The target is a zinc-binding protein from Betaproteobacteria.

Target sequence: MRSRSLPLVYACSGCSSVAQAANHLAVKLDREGKAEMSCISGVGGGVRSLVKTARSGRPVLALDGCALACVKACLANAGVQPDIHLVLNQLGARKRYQADCSEAELAVADAVVTEAAEALQRKIGRAAGADVLVDS

Starting nanobody, numbered sequentially along the chain: EVQLVESGGGLVQPGRSLTLSCAASGFTVEGAAVGWYRQAPGKQRELVAAIARGRLAYIDSVRGRFTISRDNAKNSIYLQMNSLRPEDTALYYCARFEVNLELGPAVTYWGQGTQVTVSS

Co-folded model of the target and the binder:
Amino acid sequence: MRSRSLPLVYACSGCSSVAQAANHLAVKLDREGKAEMSCISGVGGGVRSLVKTARSGRPVLALDGCALACVKACLANAGVQPDIHLVLNQLGARKRYQADCSEAELAVADAVVTEAAEALQRKIGRAAGADVLVDS
Amino acid sequence: EVQLVESGGGLVQPGRSLTLSCAASGFTVEGAAVGWYRQAPGKQRELVAAIARGRLAYIDSVRGRFTISRDNAKNSIYLQMNSLRPEDTALYYCARFEVNLELGPAVTYWGQGTQVTVSS
């Protein structure tokens, strides 16, 4: 059962190298327990339960492959602005059809995406008013 | 301020080697996501090699020939380029990738570039 203390992640699902990398990294975040991946297709299609999840007030990480920004657009149509929006081809990954991102492109994107998810997790922790501050 | 200063470029013959250096200031290279890009005339800038979260990664065309490394004591990043080919001719850039939630979206910092020319 997933913790509601996780940020939400939405990813591009198109056929290009950068769209597929976005989807791959969102799945990775979910599997590692750093974000909960939810369905961008359901948000774009107006599926009530998925729109409700997107509007829940949880921090949102949006992963787009390219400047078309389809994920951000779907969220905006549902009245949601992502807390962090990353565009993978602005992180050095080239958009290719019928090919994947290189290992180097994926390594950089993975590092930035992971750091973003971890930062949103810390934001959730601070909002919960958790513990006595130490060394700060 | 974050600064990246590349050096070590030059004109070399095919099959020779060259070492590029990137002196970093304003951040610590240890633990940072950093990489080397290149841009040939009329082409898009492409990532060549990266160090990120303990991982070294390369594009296929340079694997086995190029090695990215860092020296934490000198706060520097290197690209050792062996067995150079004419198609490696490009302007080479050092880059640092950062996410800063306080200031908005992710930021990429670039150096000025150093030219590598492999003349047949």
């Amino acid at each position: 059962m997933r913790s509601r203390s996780l940020p939400l992640v939405y990813a591009c699902s198109g056929c290009s190298s950068v769209a597929q990398a976005a989807n791959h990294l969102a799945v990775k975040l979910d599997r590692e327990g750093k974000a909960e991946m939810s369905c961008i297709s359901g948000v774009g299609g107006g599926v009530r339960s998925l729109v409700k999840t997107a509007r829940s007030g949880r921090p949102v990480l949006a992963l787009d492959g390219c400047a078309l920004a389809c994920v951000k657009a779907c969220l905006a149509n549902a009245g949601v602005q992502p807390d962090i929006h990353l565009v993978l081809n602005q992180l050095g990954a080239r958009k290719r059809y019928q090919a994947d991102c290189s290992e180097a492109e994926l390594a950089v994107a993975d590092a930035v995406v992971t750091e973003a998810a971890e930062a949103l997790q810390r934001k959730i922790g601070r909002a919960a008013g958790a513990d006595v501050l130490v060394d700060s | 301020e974050v600064q990246l200063v590349e050096s070590g470029g030059g004109l070399v013959q095919p099959g020779r080697s060259l070492t590029l250096s990137c002196a970093a200031s304003g951040f610590t290279v240890e633990g940072a996501a950093v990489g080397w890009y290149r841009q040939a005339p009329g082409k898009q800038r492409e990532l060549v090699a990266a160090i990120a979260r303990g991982r070294l990664a390369y594009i296929d065309s340079v694997r086995g020939r190029f090695t990215i490394s860092r020296d934490n004591a000198k706060n520097s990043i290197y690209l050792q380029m062996n067995s150079l080919r004419p198609e490696d001719t490009a302007l080479y850039y050092c880059a640092r990738f950062e996410v800063n939630l306080e200031l908005g979206p992710a930021v990429t910092y670039w150096g000025q570039g150093t030219q590598v020319t492999v003349s047949s």

All structures and binding effects described here are computed predictions, not measurements.

Would dropping A106V from the panel mean missing a better binder? No, drop it; predicted binding falls far below that of the starting design, which remains the template. Ala106, in the binder's CDR3, only grazes the target's Leu86, Leu91 and Val112, and with valine the complex can no longer be placed reliably. A branched side chain may fit poorly here, though there are no trustworthy new contacts to confirm it.

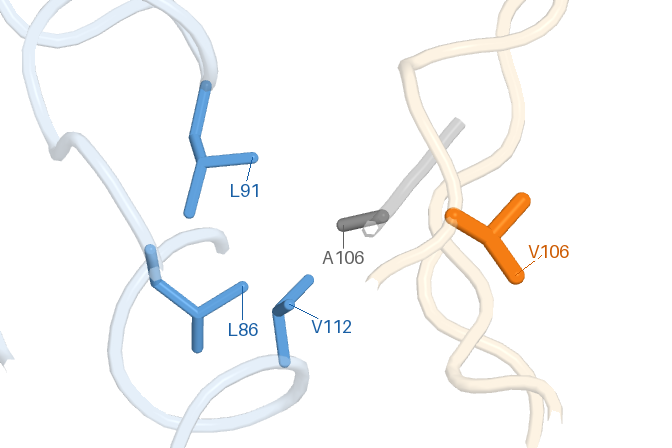
A106V is shown with the old side chain in gray, the new one in orange, and target residues Leu86, Leu91 and Val112 in blue. Throughout, dashed lines are the polar contacts of just the one model drawn; the text counts only contacts that most of the models share.

Does F97M make the binder–target association less stable? Yes, the modelled association is much less stable. Phe97 in the binder's CDR3 rests against the target's Val108, whereas the methionine variant has no dependable binding arrangement. Both side chains are hydrophobic, so the loss may come from exchanging a flat, rigid ring for a flexible chain.

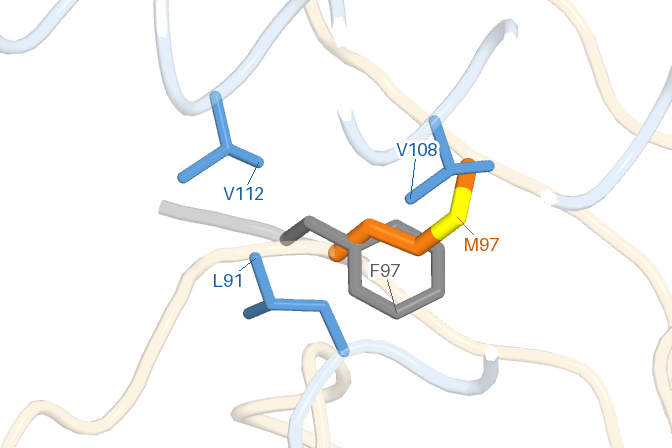
The F97M variant is laid onto the earlier design's pose, beside target residues Leu91, Val108 and Val112.

Rank A33T against the template: which binds the target more strongly? The variant is predicted to be stronger, and it becomes the template. Ala33 in the binder's CDR1 scarcely reaches the target's Ala111, while threonine sits against both Ala111 and Val108. Its modest extra bulk probably fills a gap over these nonpolar helix residues.

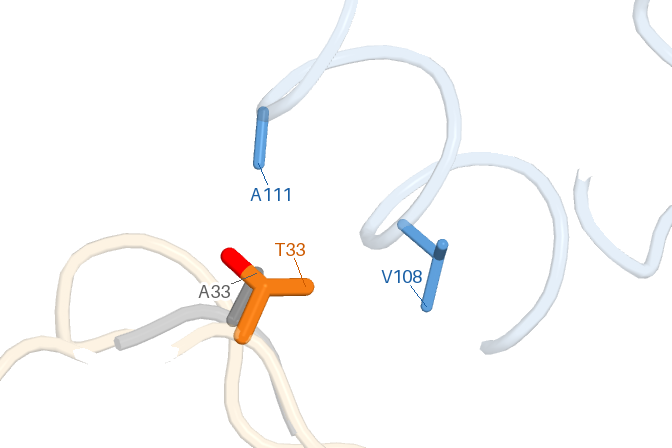
A33T is shown with target residues Val108 and Ala111.

Should F97H be avoided? No, it boosts predicted binding and is carried forward with A33T. In the current template, the binder's Phe97 lies against the target's Leu91 and Val108, and histidine keeps both partners, so the contacts do not explain the gain. Set beside methionine, the result suggests that the site suits a flat ring, with a smaller, more polar one fitting better.

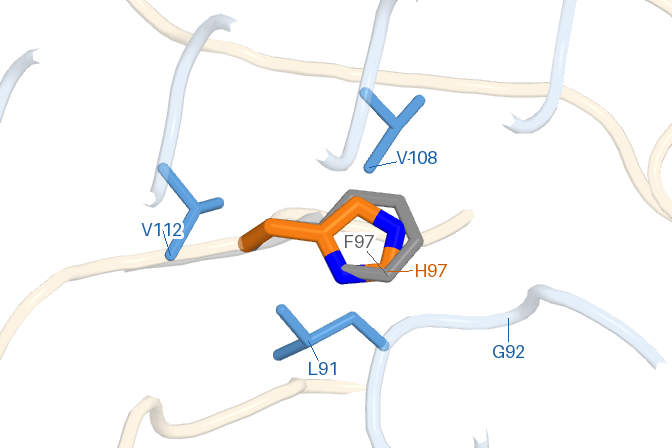
F97H is shown with target residues Leu91, Gly92, Val108 and Val112.

How would R53Y change the interaction with the target? It is expected to weaken it. Arg53 in the binder's CDR2 leans on the target's Ala111 and Thr114 and forms a salt bridge with Glu118, although it also lies near the positive Lys34. Tyrosine keeps the packing but loses both the bridge and the like-charge pairing. A stiff ring may adapt less well to this stretch of helix than a long, flexible side chain.

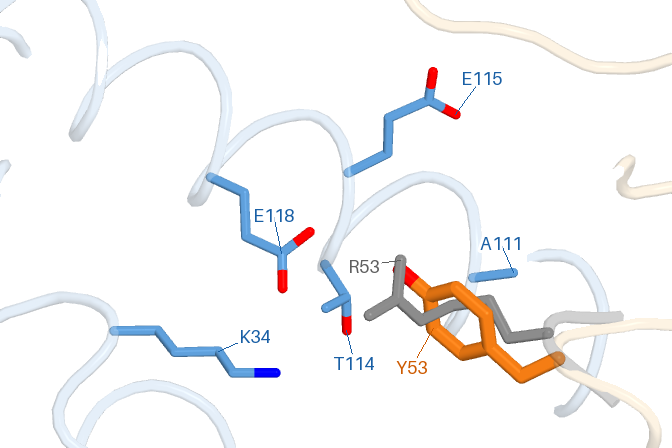
R53Y is shown with target residues Lys34, Ala111, Thr114 and Glu118.

Would leaving T33R out of the panel mean overlooking a better binder? No, computed binding declines sharply. The binder's Thr33 covers the target's Val108 and Ala111. Arginine keeps Ala111, reaches Val112 and forms a salt bridge with Glu115, but it gives up Val108, and the binder's Ala52 comes away from the target's Ala107. The long side chain seems to disturb a close fit, at a cost the new bridge cannot repay.

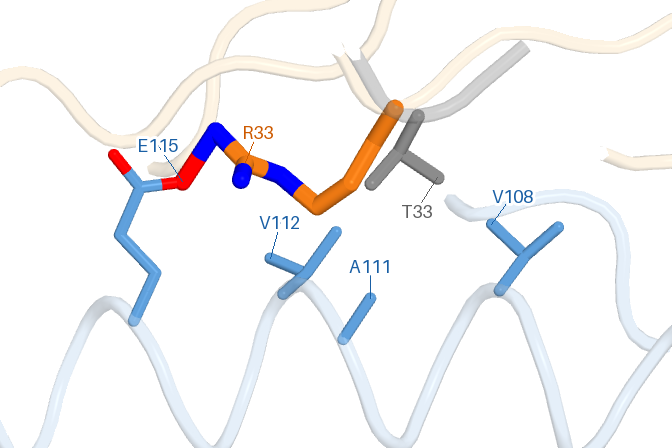
T33R is shown with target residues Val108, Ala111, Val112 and Glu115.

Does A106Y make the complex less stable? Yes, its predicted stability drops. Where the binder's alanine only brushes the target's Leu86, Leu91 and Val112, tyrosine presses against them, and the binder's Pro105 gains contact with the target's Ile84. The added contacts do not account for the decline; one possibility is that accommodating the ring strains CDR3.

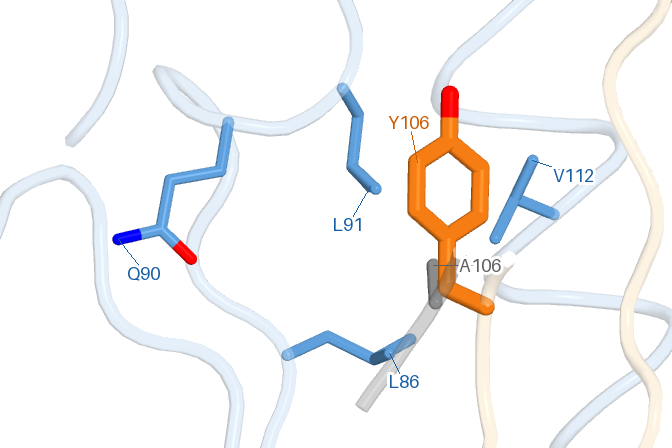
A106Y is shown with target residues Leu86, Gln90, Leu91 and Val112.

Which binds the target more strongly, R53T or the template? The template does, according to the prediction. Threonine only skims the target's Ala111 and loses arginine's contacts with Thr114 and Glu118. The binder's Arg55 also leaves the target's Ala107, although its Pro105 picks up the target's Ile84. A short, branched side chain probably lacks the reach to lie along the helix from this CDR2 position.

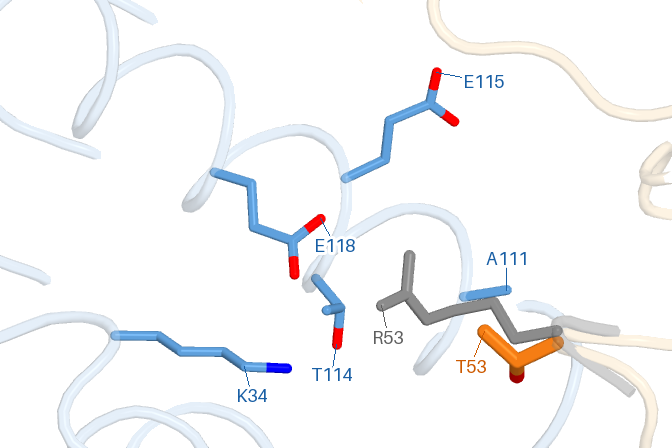
R53T is shown with target residues Lys34, Ala111, Thr114 and Glu118.

Is V99A a replacement to avoid? Yes, modelled binding drops. Val99 in the binder's CDR3 nestles against the target's Val112, Glu115 and Ala116, whereas alanine keeps only faint contact with Val112 and Glu115. Removing two methyl groups likely leaves this part of the helix poorly covered.

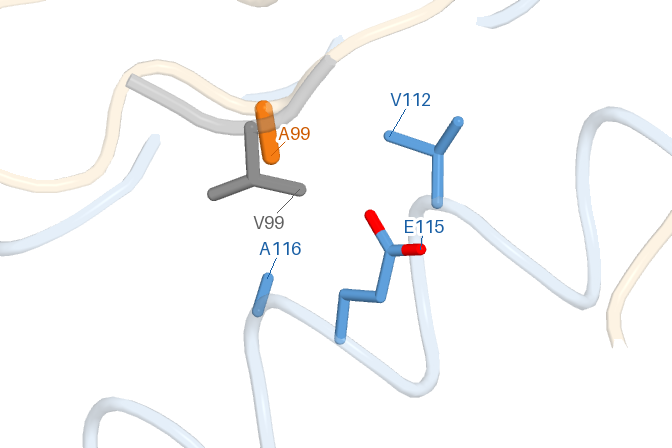
V99A is shown with target residues Val112, Glu115 and Ala116.

What would A57Y do to the interaction? It is predicted to weaken it. Ala57 in the binder's CDR2 sits against the target's Glu103 and Ala104, while tyrosine meets Ala104 and Ala107 instead. The binder's Arg55 loses its own contact with Ala107, and its framework Arg63 loses a salt bridge to Glu103. The bulky ring appears to displace useful neighbors.

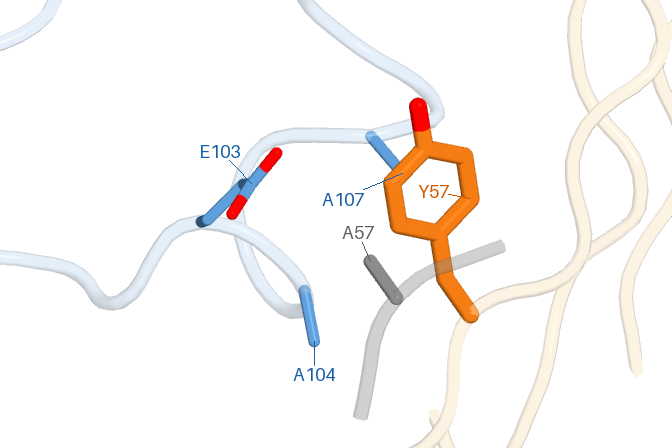
A57Y is shown with target residues Glu103, Ala104 and Ala107.

If A106L is dropped from the panel, is a better binder lost? No, predicted binding declines with this variant. Leucine makes firmer contact than alanine with the target's Leu91 and Val112, and the binder's Pro105 meets the target's Ile84. However, the light touch on the target's Leu86 disappears, and the binder's Tyr37 parts from the target's Gly92. Extra bulk at position 106 may again shift how the binder sits.

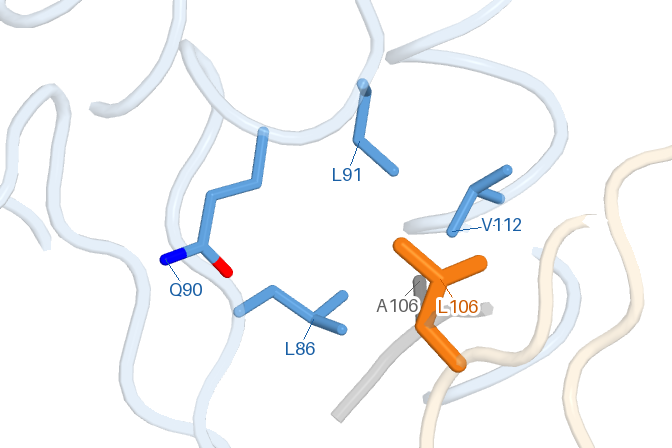
A106L is shown with target residues Leu86, Gln90, Leu91 and Val112.

Does A106S destabilize the association? Yes, the computed association is less stable. Like alanine, serine lightly touches the target's Leu86 and Leu91, but it misses Val112, while the binder's Pro105 gains contact with the target's His85. A hydroxyl is probably unwelcome on this hydrophobic patch. Together with valine, tyrosine and leucine, this suggests that binder position 106 needs to be both small and nonpolar.

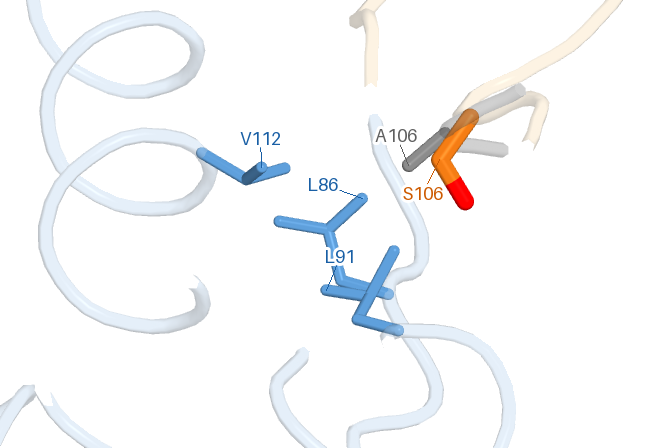
A106S is shown with target residues Leu86, Leu91 and Val112.

Rank R53Q against the template: which is the stronger binder? Neither; they look equivalent in the prediction, and Arg53 stays. Glutamine rests on the target's Asp110 and Ala111, giving up Thr114 and the Glu118 salt bridge but also avoiding the like charge of Lys34. As with threonine, the binder's Pro105 gains the target's Ile84 and its Arg55 loses the target's Ala107. The bridge thus seems dispensable when a flexible polar side chain still lies along the helix.

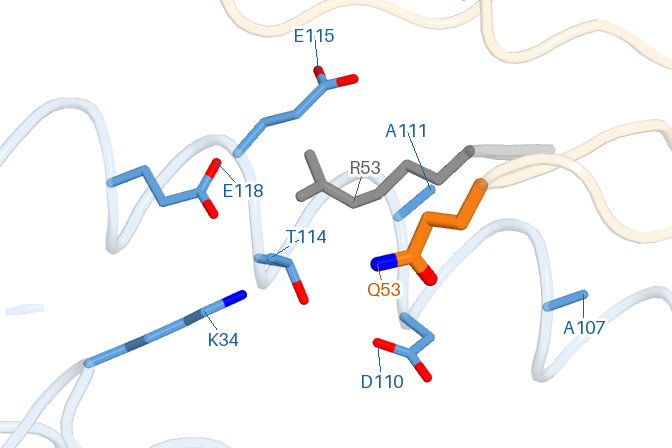
R53Q is shown with target residues Lys34, Ala107, Asp110, Ala111, Thr114 and Glu118.

Should P105R be avoided? No, it improves predicted binding and joins A33T and F97H in the template. Pro105 in the binder's CDR3 grazes the target's His85 and Leu86, and arginine makes similarly faint contact with these and Ile84. The clearer change is next door, where the binder's Gly104 gains a backbone-to-backbone hydrogen bond with the target's His85. Removing proline's constraint may let the loop settle against the target's strand, so the gain need not come from arginine's charge.

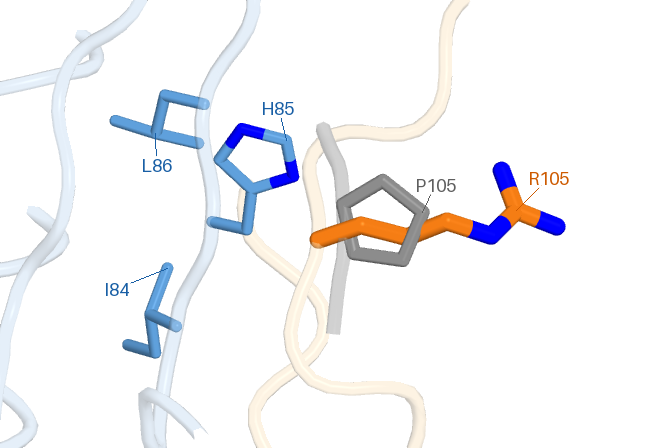
P105R is shown with target residues Ile84, His85 and Leu86.

How would R53K change the interaction? It likely wouldn't change its predicted strength, so the template keeps arginine. Lysine retains the target's Ala111 and Thr114, adds a hydrogen bond to Thr114, and forms its salt bridge with Asp110 instead of Glu118. Its like-charged neighbor on the target is now Lys28 rather than Lys34, and the backbone of the binder's Val99 gains a hydrogen bond to the target's Glu115. These exchanges appear to balance out.

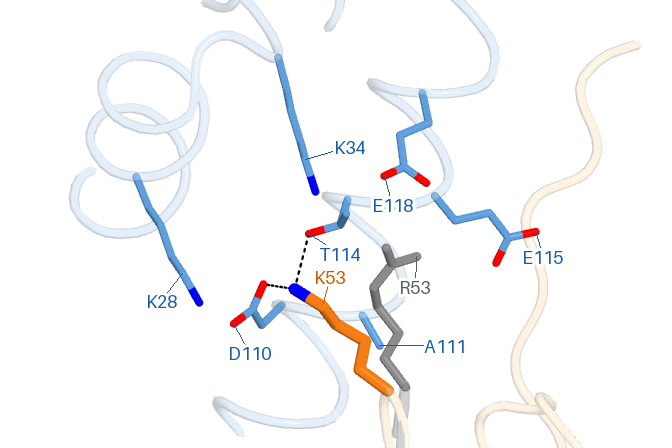
R53K is shown with target residues Lys28, Lys34, Asp110, Ala111, Thr114 and Glu118.

Would setting L101E aside mean missing a better binder? No, it is expected to bind about as well as the template, which is retained. Leu101 in the binder's CDR3 lies against the target's Ile84, whereas glutamate contacts Ala119 and forms a salt bridge with Arg122. The new charge pair seems to compensate for the lost hydrophobic contact without surpassing it.

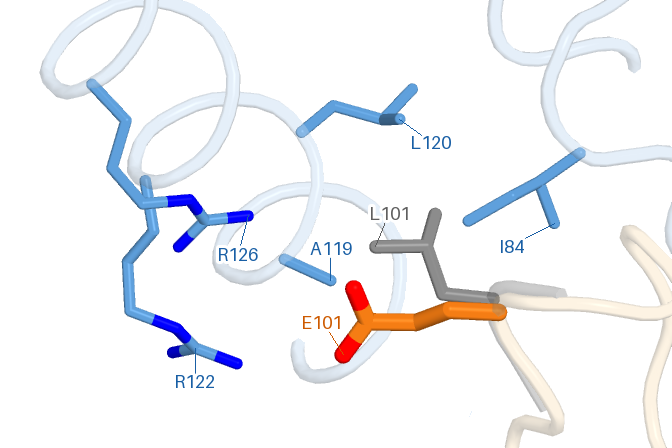
L101E is shown with target residues Ile84, Ala119 and Arg122.

Does V99H make the association less stable? No, modelled stability is about the same, and Val99 stays. Histidine keeps valine's contacts with the target's Glu115 and Ala116 and trades Val112 for Ile84 and Ala119. The binder's Arg53 leaves the target's Thr114 and gains a salt bridge with Glu115, while its Leu101 reaches the target's Leu120. Given the loss with alanine, position 99 seems to need enough bulk to cover the helix, with some freedom in shape.

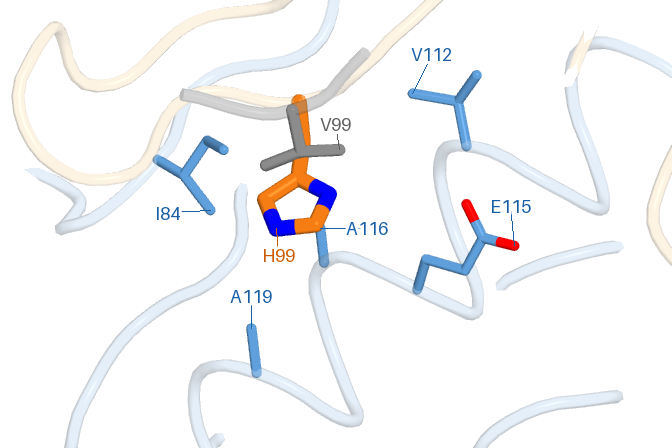
V99H is shown with target residues Ile84, Val112, Glu115, Ala116 and Ala119.

The best design overall is A33T+F97H+P105R, which has a confidently modelled interface and is predicted to bind far better than the starting nanobody.

Final sequence: EVQLVESGGGLVQPGRSLTLSCAASGFTVEGATVGWYRQAPGKQRELVAAIARGRLAYIDSVRGRFTISRDNAKNSIYLQMNSLRPEDTALYYCARHEVNLELGRAVTYWGQGTQVTVSS

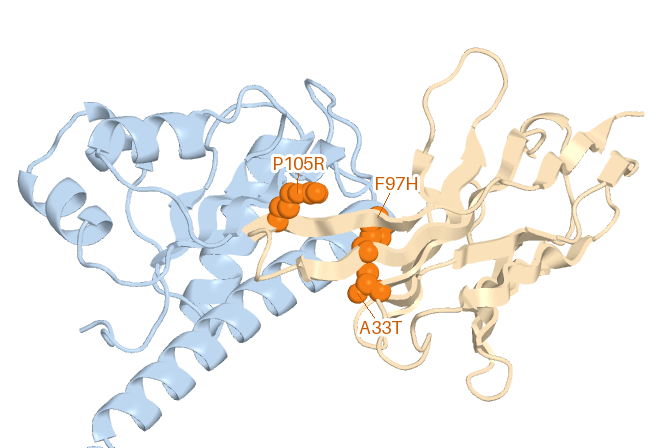
The whole final complex is shown with the target in pale blue, the binder in pale orange, and the side chains changed by A33T+F97H+P105R as orange spheres.

Against this target, the predictions favor a close fit along the helix from Glu103 to Glu118. On the binder, that means a modest side chain such as threonine at 33, a flat ring at 97, with histidine the best tried, and at least valine's bulk at 99. Position 53 does best with a long, flexible polar residue, whether arginine, lysine or glutamine. The binder's framework takes part too: Leu47 lies on the helix, while Arg63 and Glu46 form salt bridges with the target's Glu103 and Arg94, respectively, although no variant tests these positions.

Beside the target's Ile84 to Leu86 strand, the predictions favor a CDR3 whose backbone can hydrogen-bond to His85, with arginine preferred to proline at binder position 105 and either leucine or glutamate accepted at 101. They favor keeping alanine at binder positions 57 and 106, and they argue against a bulky ring at 57, larger or polar residues at 106, arginine at 33, methionine at 97, alanine at 99, and tyrosine or threonine at 53. At positions that suit a small side chain, added packing or a new salt bridge is not enough to improve predicted binding.